Side-chain edits in a nanobody against a Microbacterium polyketide cyclase family protein

The target is a Microbacterium protein of the polyketide cyclase / dehydrase and lipid transport family, or possibly one domain of it: MDHRYGFVSRWTVGAPRERCWDEVERMLRPGGSGAHWWPGVTVSDGPALLAAGEGLTLIVRSPLGYRLRVRLRLTEVVAGEMLAASSTGDLRGAGSLMIEPGAAAGESVLTIRWDVATTRAWMNATGWLLRPAFERAHTRVMAHGEAGLRRALDGSV

The starting binder is a nanobody of 122 residues: EVQLVESGGRLVRTGGSLRLSCAASGRTLSDFLVGWFRQAPGKEREVVAAIFFIKGETWHADFVKGRFTISRDNAKNTVYLQMNSLKPEDTAVYYCAAWDVNGDSDATFQYWGQGTQVTVSS

The predicted pose of the binder on its target:
Amino acid sequence: MDHRYGFVSRWTVGAPRERCWDEVERMLRPGGSGAHWWPGVTVSDGPALLAAGEGLTLIVRSPLGYRLRVRLRLTEVVAGEMLAASSTGDLRGAGSLMIEPGAAAGESVLTIRWDVATTRAWMNATGWLLRPAFERAHTRVMAHGEAGLRRALDGSV
Amino acid sequence: EVQLVESGGRLVRTGGSLRLSCAASGRTLSDFLVGWFRQAPGKEREVVAAIFFIKGETWHADFVKGRFTISRDNAKNTVYLQMNSLKPEDTAVYYCAAWDVNGDSDATFQYWGQGTQVTVSS
Repeated sequence: MDHRYGFVSRWTVGAPRERCWDEVERMLRPGGSGAHWWPGVTVSDGPALLAAGEGLTLIVRSPLGYRLRVRLRLTEVVAGEMLAASSTGDLRGAGSLMIEPGAAAGESVLTIRWDVATTRAWMNATGWLLRPAFERAHTRVMAHGEAGLRRALDGSV
Repeated sequence: EVQLVESGGRLVRTGGSLRLSCAASGRTLSDFLVGWFRQAPGKEREVVAAIFFIKGETWHADFVKGRFTISRDNAKNTVYLQMNSLKPEDTAVYYCAAWDVNGDSDATFQYWGQGTQVTVSS
């Protein structure tokens, strides 16, 4: 069974790129307000500055009831535009977030990519049955993220 | 540790129904993925259904869709397999298995029951 997953999510939000970047940065930095717009995803050990070489830990709570602990190391940071990272822990591979202007004025599109392999034995042993469930869980986590970002941007006045 | 005991397997006629039980002791199943598996003579063991005990979400293999239902009873620390519209090809030993999905251990299926025989006659 192939333990690898490739995901691409595109979020369209009604805010300029700079606002989107600010919300992403706020979520990832240490000791912030503690307000997180992404239900089911928490960040620990976030860096004071988003820069290549810095690390952070994501704890992702699956809608199916399990948790993934993922260590990210930032490999590229272009403020206002993109983040790229390598990952270790429960998901090994790479991920990125890119922010681009949308079709309408004042709109942005965030593209989030993951190319990862699961490392937990129970996930790998059950992957041939549960792969669709794992894929659906990812989709739900991403949908919650998109909705959460939209709310954070809309409620920020 | 967790001990799993299956029960309920017996001889039934084609079209009949049967409920299997998998009772767990030692620890609660709250952090476990629990699955039913079966193995017919001369065949590879195959998963029939699974449940994430914490959230109660379930999965069923395509070959049992609409006929078998996995469920749980939290108070009894037990997982069930309701088997309806049974066919001769459902004849197999049925096993219950459980994994601790939230523990620190990098473990495979760690706990298996002894199996219970289901035989479906013509």

The site on the target combines a loop and strand, Pro63 to Arg67, with a largely helical stretch between Thr119 and Arg140. It mixes hydrophobic side chains, such as Leu64, Tyr66, Trp122 and Leu130, with several arginines. Numbering is sequential along each chain and follows no antibody scheme.

All structures and outcomes here are computed predictions, not measurements. Each trial makes one edit to the best binder so far, called the parent sequence, and only improvements are carried forward.

Trial 1 is Phe52Ile, in CDR2. Its affinity is estimated to be lower than that of the parent sequence. Phe52 rests against the target's Leu64, Tyr66 and Trp122. The variant cannot be placed reliably, so we can only infer that the ring is missed.

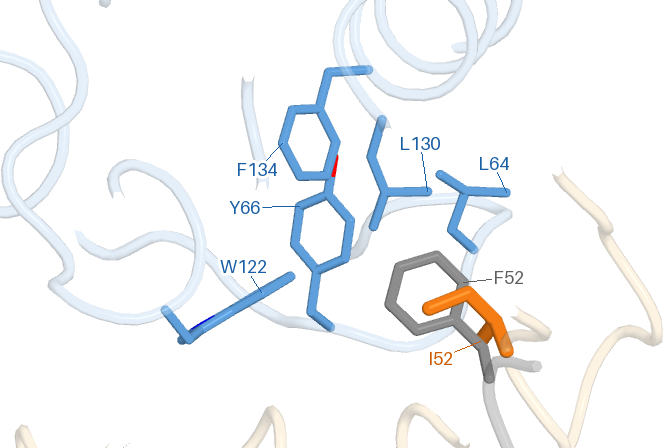
Phe52Ile near target Leu64, Tyr66 and Trp122, with the old side chain gray, the new one orange and target residues blue. The close-ups each come from a single predicted structure, whose polar contacts are dashed; the text counts only contacts that most of the models share.

Trial 2 is Val101Tyr, in CDR3. Predicted binding stays about level. Tyrosine keeps valine's contacts with the target's Tyr66 and Trp122, reaches Gly65 and makes a backbone hydrogen bond to Arg120. There seems to be room here, but little reward for filling it.

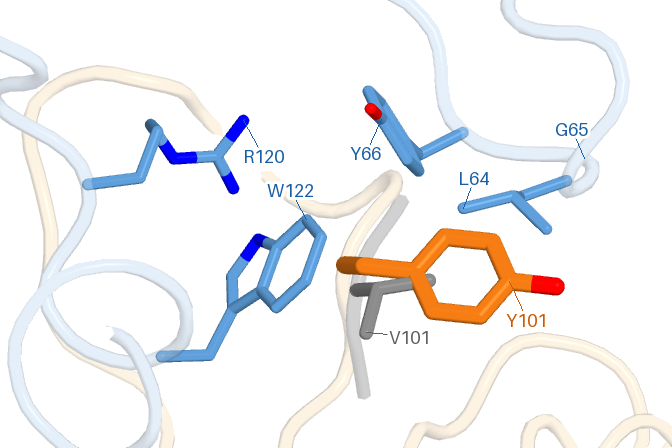
Val101Tyr with target Gly65, Tyr66, Arg120 and Trp122.

Trial 3 is Trp99Tyr, also in CDR3. This variant is expected to associate less readily. Trp99 lies against the target's Trp122 and Thr126, while the tyrosine variant has no dependable model. Its hydroxyl may suit these largely nonpolar surroundings poorly.

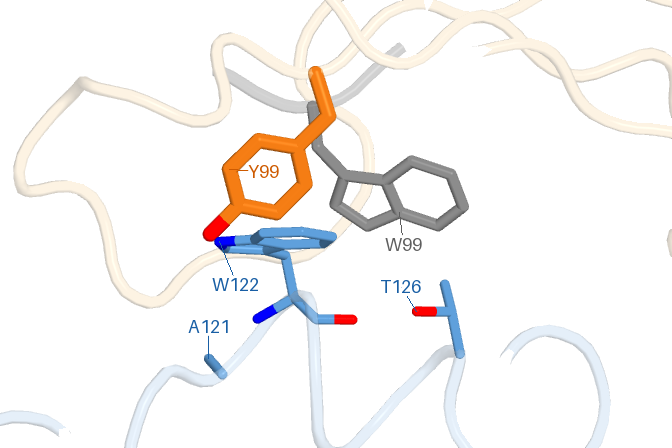
Trp99Tyr with target Ala121, Trp122 and Thr126.

Trial 4 is Val101Asp, and the prediction is that it binds worse. Its placement is uncertain, but a charge would plausibly be costly to bury where valine meets the target's Tyr66 and Trp122.

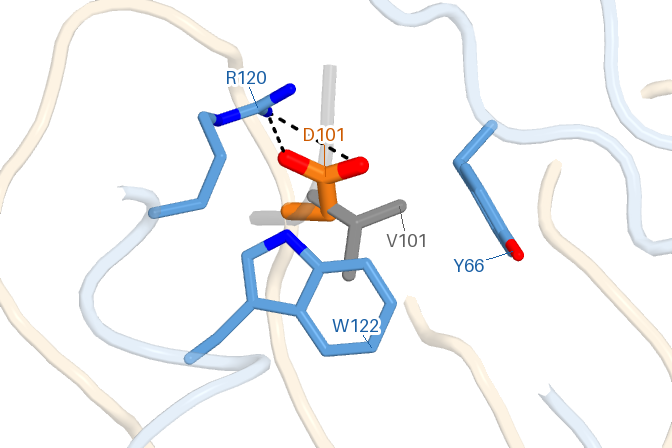
Val101Asp with target Tyr66, Arg120 and Trp122.

Trial 5 is Ser105Asp, in CDR3. Its estimated affinity is higher, and the edit enters the parent sequence. Serine only grazes the target's Arg120. Aspartate sits against Arg120 and Ala121, forming a salt bridge with the first and a hydrogen bond to the backbone of the second. The carboxylate probably helps by serving both partners at once.

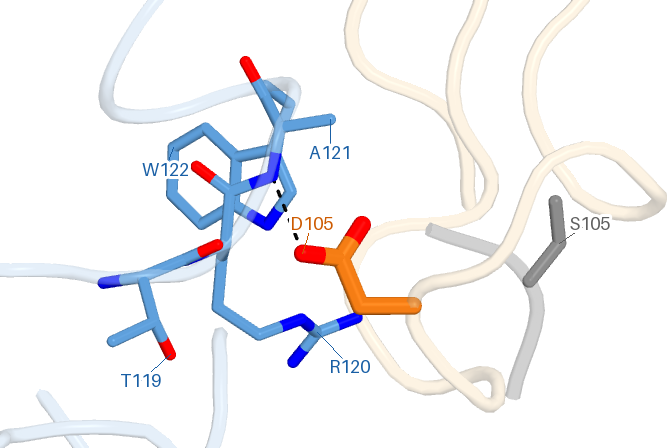
Ser105Asp with target Thr119, Arg120, Ala121 and Trp122.

Trial 6 is Lys55Ala, in CDR2. Predicted binding rises sharply, and this edit is kept too. Both residues touch the target's Leu64, but with alanine the binder's Phe52 gains contact with target Leu130, and its Glu57 forms a salt bridge with target Arg136. Removing a long, positive side chain may let the loop settle against this arginine-rich site.

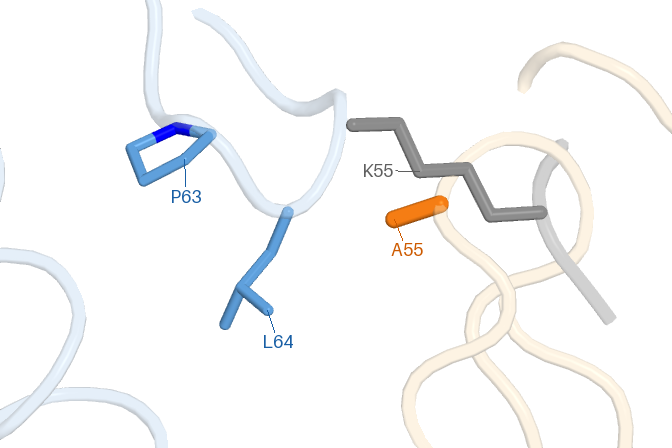
Lys55Ala with target Pro63 and Leu64.

Trial 7 is Ala55Phe. The variant is modelled as associating far less readily. The ring reaches the target's Gly65 as well as Leu64, but the binder shifts. Despite some gains in CDR3, its Val47, Glu57 and Asn102 lose their packing against target Trp128, Leu64 and Tyr66, respectively. Bulk here appears to disturb the wider interface.

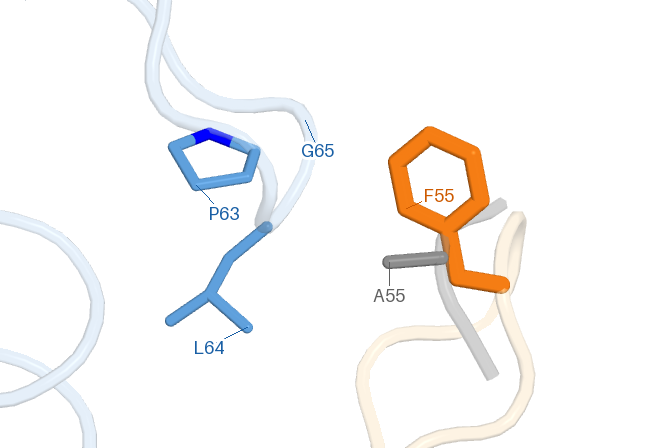
Ala55Phe with target Pro63, Leu64 and Gly65.

Trial 8 is Asp31Gln, in CDR1, and it is predicted to bind worse. Either residue only brushes the target's Arg67, so the contacts do not explain the result. A lost long-range attraction between opposite charges is one possibility.

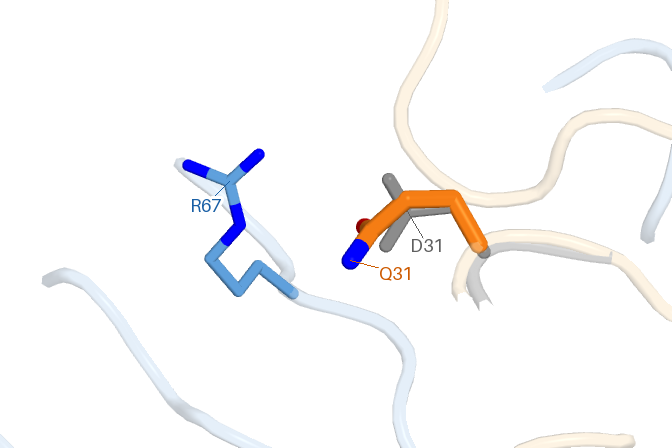
Asp31Gln with target Arg67.

Trial 9 is Phe52Leu. Its computed affinity is lower than that of the parent sequence. Phenylalanine spans the target's Leu64, Tyr66, Trp122 and Leu130, whereas leucine only skims the first two. The binder shifts, picking up contacts elsewhere but losing others, including the salt bridge to target Arg136. Hydrophobicity alone seems insufficient at this position.

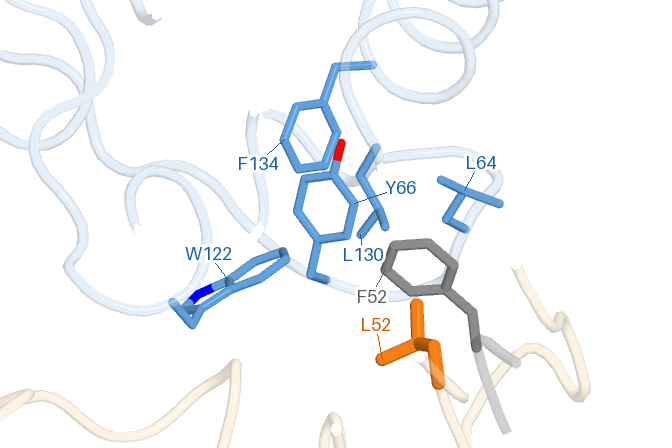
Phe52Leu with target Leu64, Tyr66, Trp122 and Leu130.

Trial 10 is Asn102Asp, in CDR3. Predicted binding drops steeply. Asparagine hydrogen-bonds to the backbone of the target's Gly65 and Arg67 and lies against Tyr66 and Arg67. Aspartate keeps only the bond to Arg67, and the binder's Val101 and Phe109 lose interactions with target Trp122. An amide can both donate and accept hydrogen bonds, while a carboxylate only accepts, which probably matters along this strand.

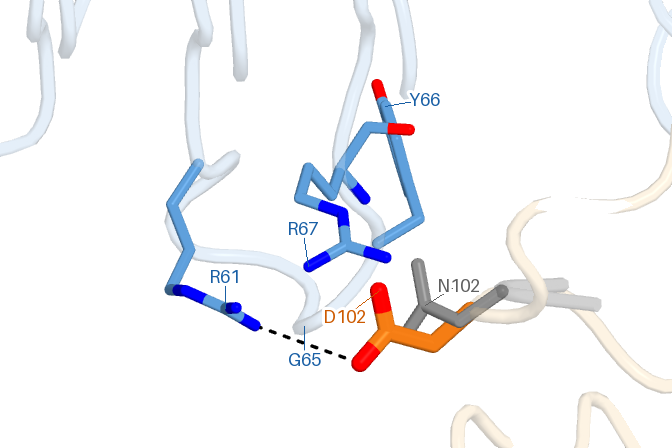
Asn102Asp with target Gly65, Tyr66 and Arg67.

Trial 11 is Trp99Leu. The variant is expected to associate more readily, and it becomes the parent sequence. By this stage Trp99 hardly reaches the target's Trp122, whereas leucine fits against it. The binder's Trp59 and Val101 gain hydrogen bonds with target Leu129 and Arg120, and its Glu57 meets target Ala133, although its Val47 and Phe109 lose contacts. A compact, wholly nonpolar side chain may seat better than either tryptophan or tyrosine.

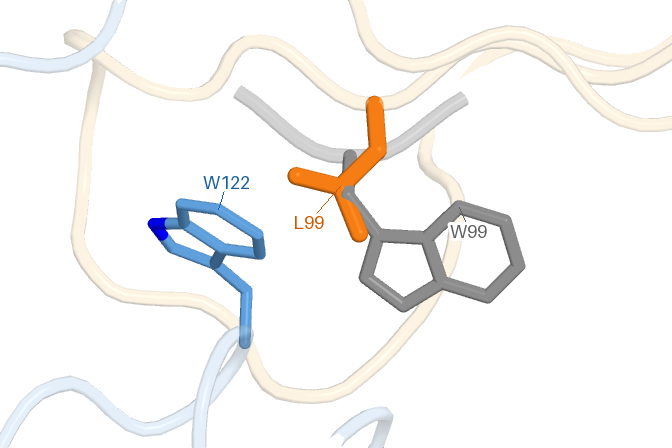
Trp99Leu with target Trp122.

Trial 12 is Asp31Glu, and in the model it binds about the same. Aspartate now just brushes the target's Gly65, while the longer glutamate forms a salt bridge with Arg67. Taken with the glutamine result, this suggests that negative charge matters more here than direct pairing.

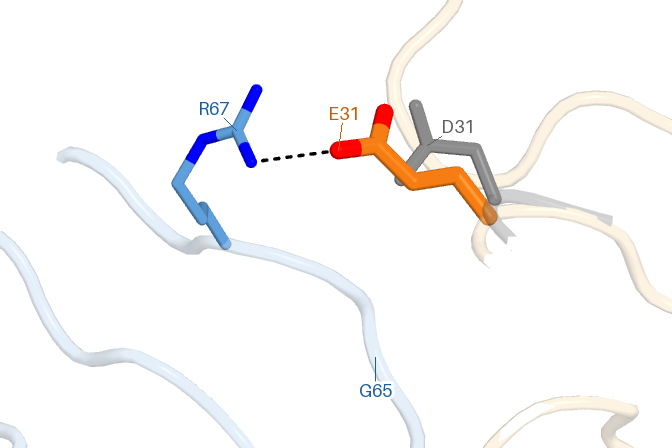
Asp31Glu with target Gly65 and Arg67.

Trial 13 is Val101Met. Its estimated affinity is close to that of the parent sequence. Methionine preserves the packing against the target's Tyr66 and Trp122 and the backbone hydrogen bonds to Arg120 and Trp122, and it also reaches Gly65. The binder's Phe52 trades target Trp122 for Ala133 and Phe134. As with tyrosine, extra size seems merely tolerated.

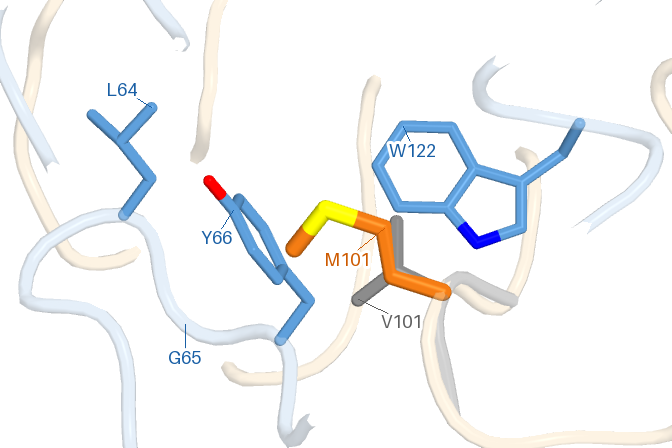
Val101Met with target Gly65, Tyr66 and Trp122.

Trial 14 is Glu57Ile, in CDR2. Predicted binding drops. Isoleucine still touches the target's Leu64 but gives up Ala133 and the salt bridge with Arg136, and the binder's Phe52 loses target Tyr66. The missing charge pair is a likely cause.

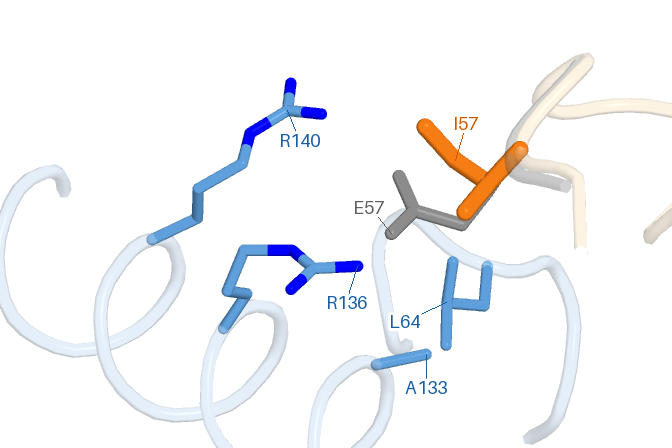
Glu57Ile with target Leu64, Ala133, Arg136 and Arg140.

Trial 15 repeats Phe52Ile on the current parent sequence. The variant is predicted to associate far less readily. Isoleucine holds the target's Leu64 and Leu130 but loses the aromatic Tyr66 and Trp122. The binder's Trp59 also loses target Leu130, and its Asp105 loses the salt bridge to target Arg120. A broad ring seems necessary to span this hydrophobic patch.

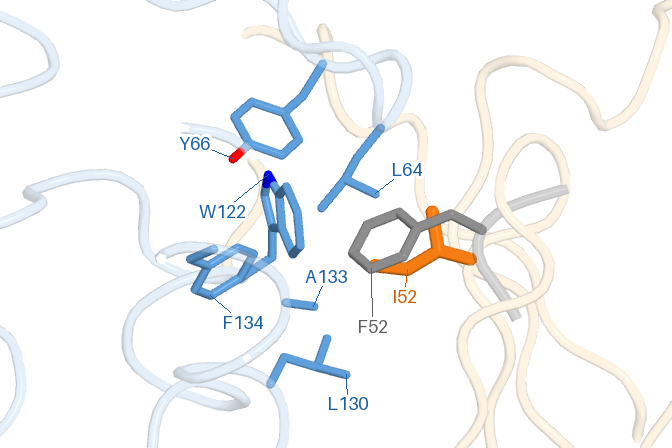
Phe52Ile with target Leu64, Tyr66, Trp122 and Leu130.

Trial 16 is Leu33Tyr, in CDR1, and the prediction is that it binds much worse. Both residues contact the target's Trp122 and Leu130, but with tyrosine the binder's Phe52 loses target Tyr66, and its Trp59 loses both the hydrogen bond to target Leu129 and the contact with Leu130. The larger side chain probably crowds its neighbours.

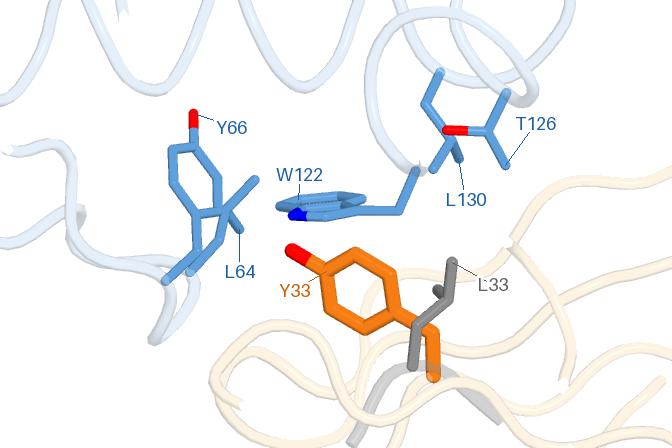
Leu33Tyr with target Tyr66, Trp122, Thr126 and Leu130.

The best design carries Lys55Ala, Trp99Leu and Ser105Asp. Its interface is modelled with confidence, and its predicted binding is far better than that of the starting binder.

Its sequence is: EVQLVESGGRLVRTGGSLRLSCAASGRTLSDFLVGWFRQAPGKEREVVAAIFFIAGETWHADFVKGRFTISRDNAKNTVYLQMNSLKPEDTAVYYCAALDVNGDDDATFQYWGQGTQVTVSS

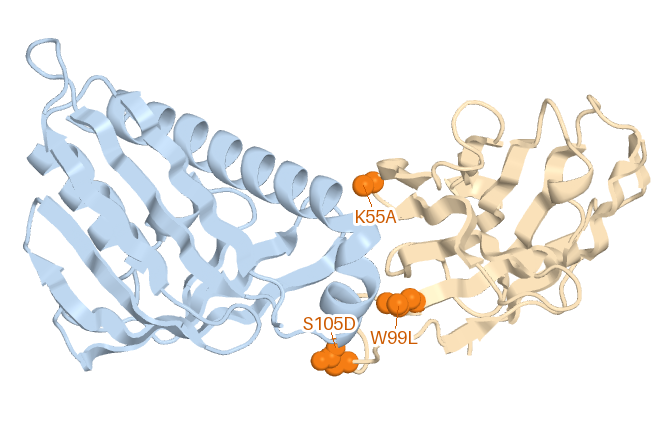
The final complex, with the target pale blue, the binder pale orange and the side chains that differ from the start as orange spheres.

For this target, the predictions favor a closely fitted hydrophobic core against its Leu64, Tyr66, Trp122 and Leu130. On the binder, that means an aromatic ring at 52, leucines at 33 and 99, a small residue at 55, and an uncharged residue at 101, where valine, methionine and tyrosine fare alike. The binder's Trp59 also lies in the interface, though no edit tests it.

Around that core, they favor acidic binder residues at 57 and 105, facing the target's Arg136 and Arg120, an acid at 31, and asparagine at 102 to bond with the target's strand backbone. They disfavor leucine or isoleucine at 52, tyrosine at 33 or 99, long or bulky residues at 55, aspartate at 101 or 102, and loss of the charge at 31 or 57.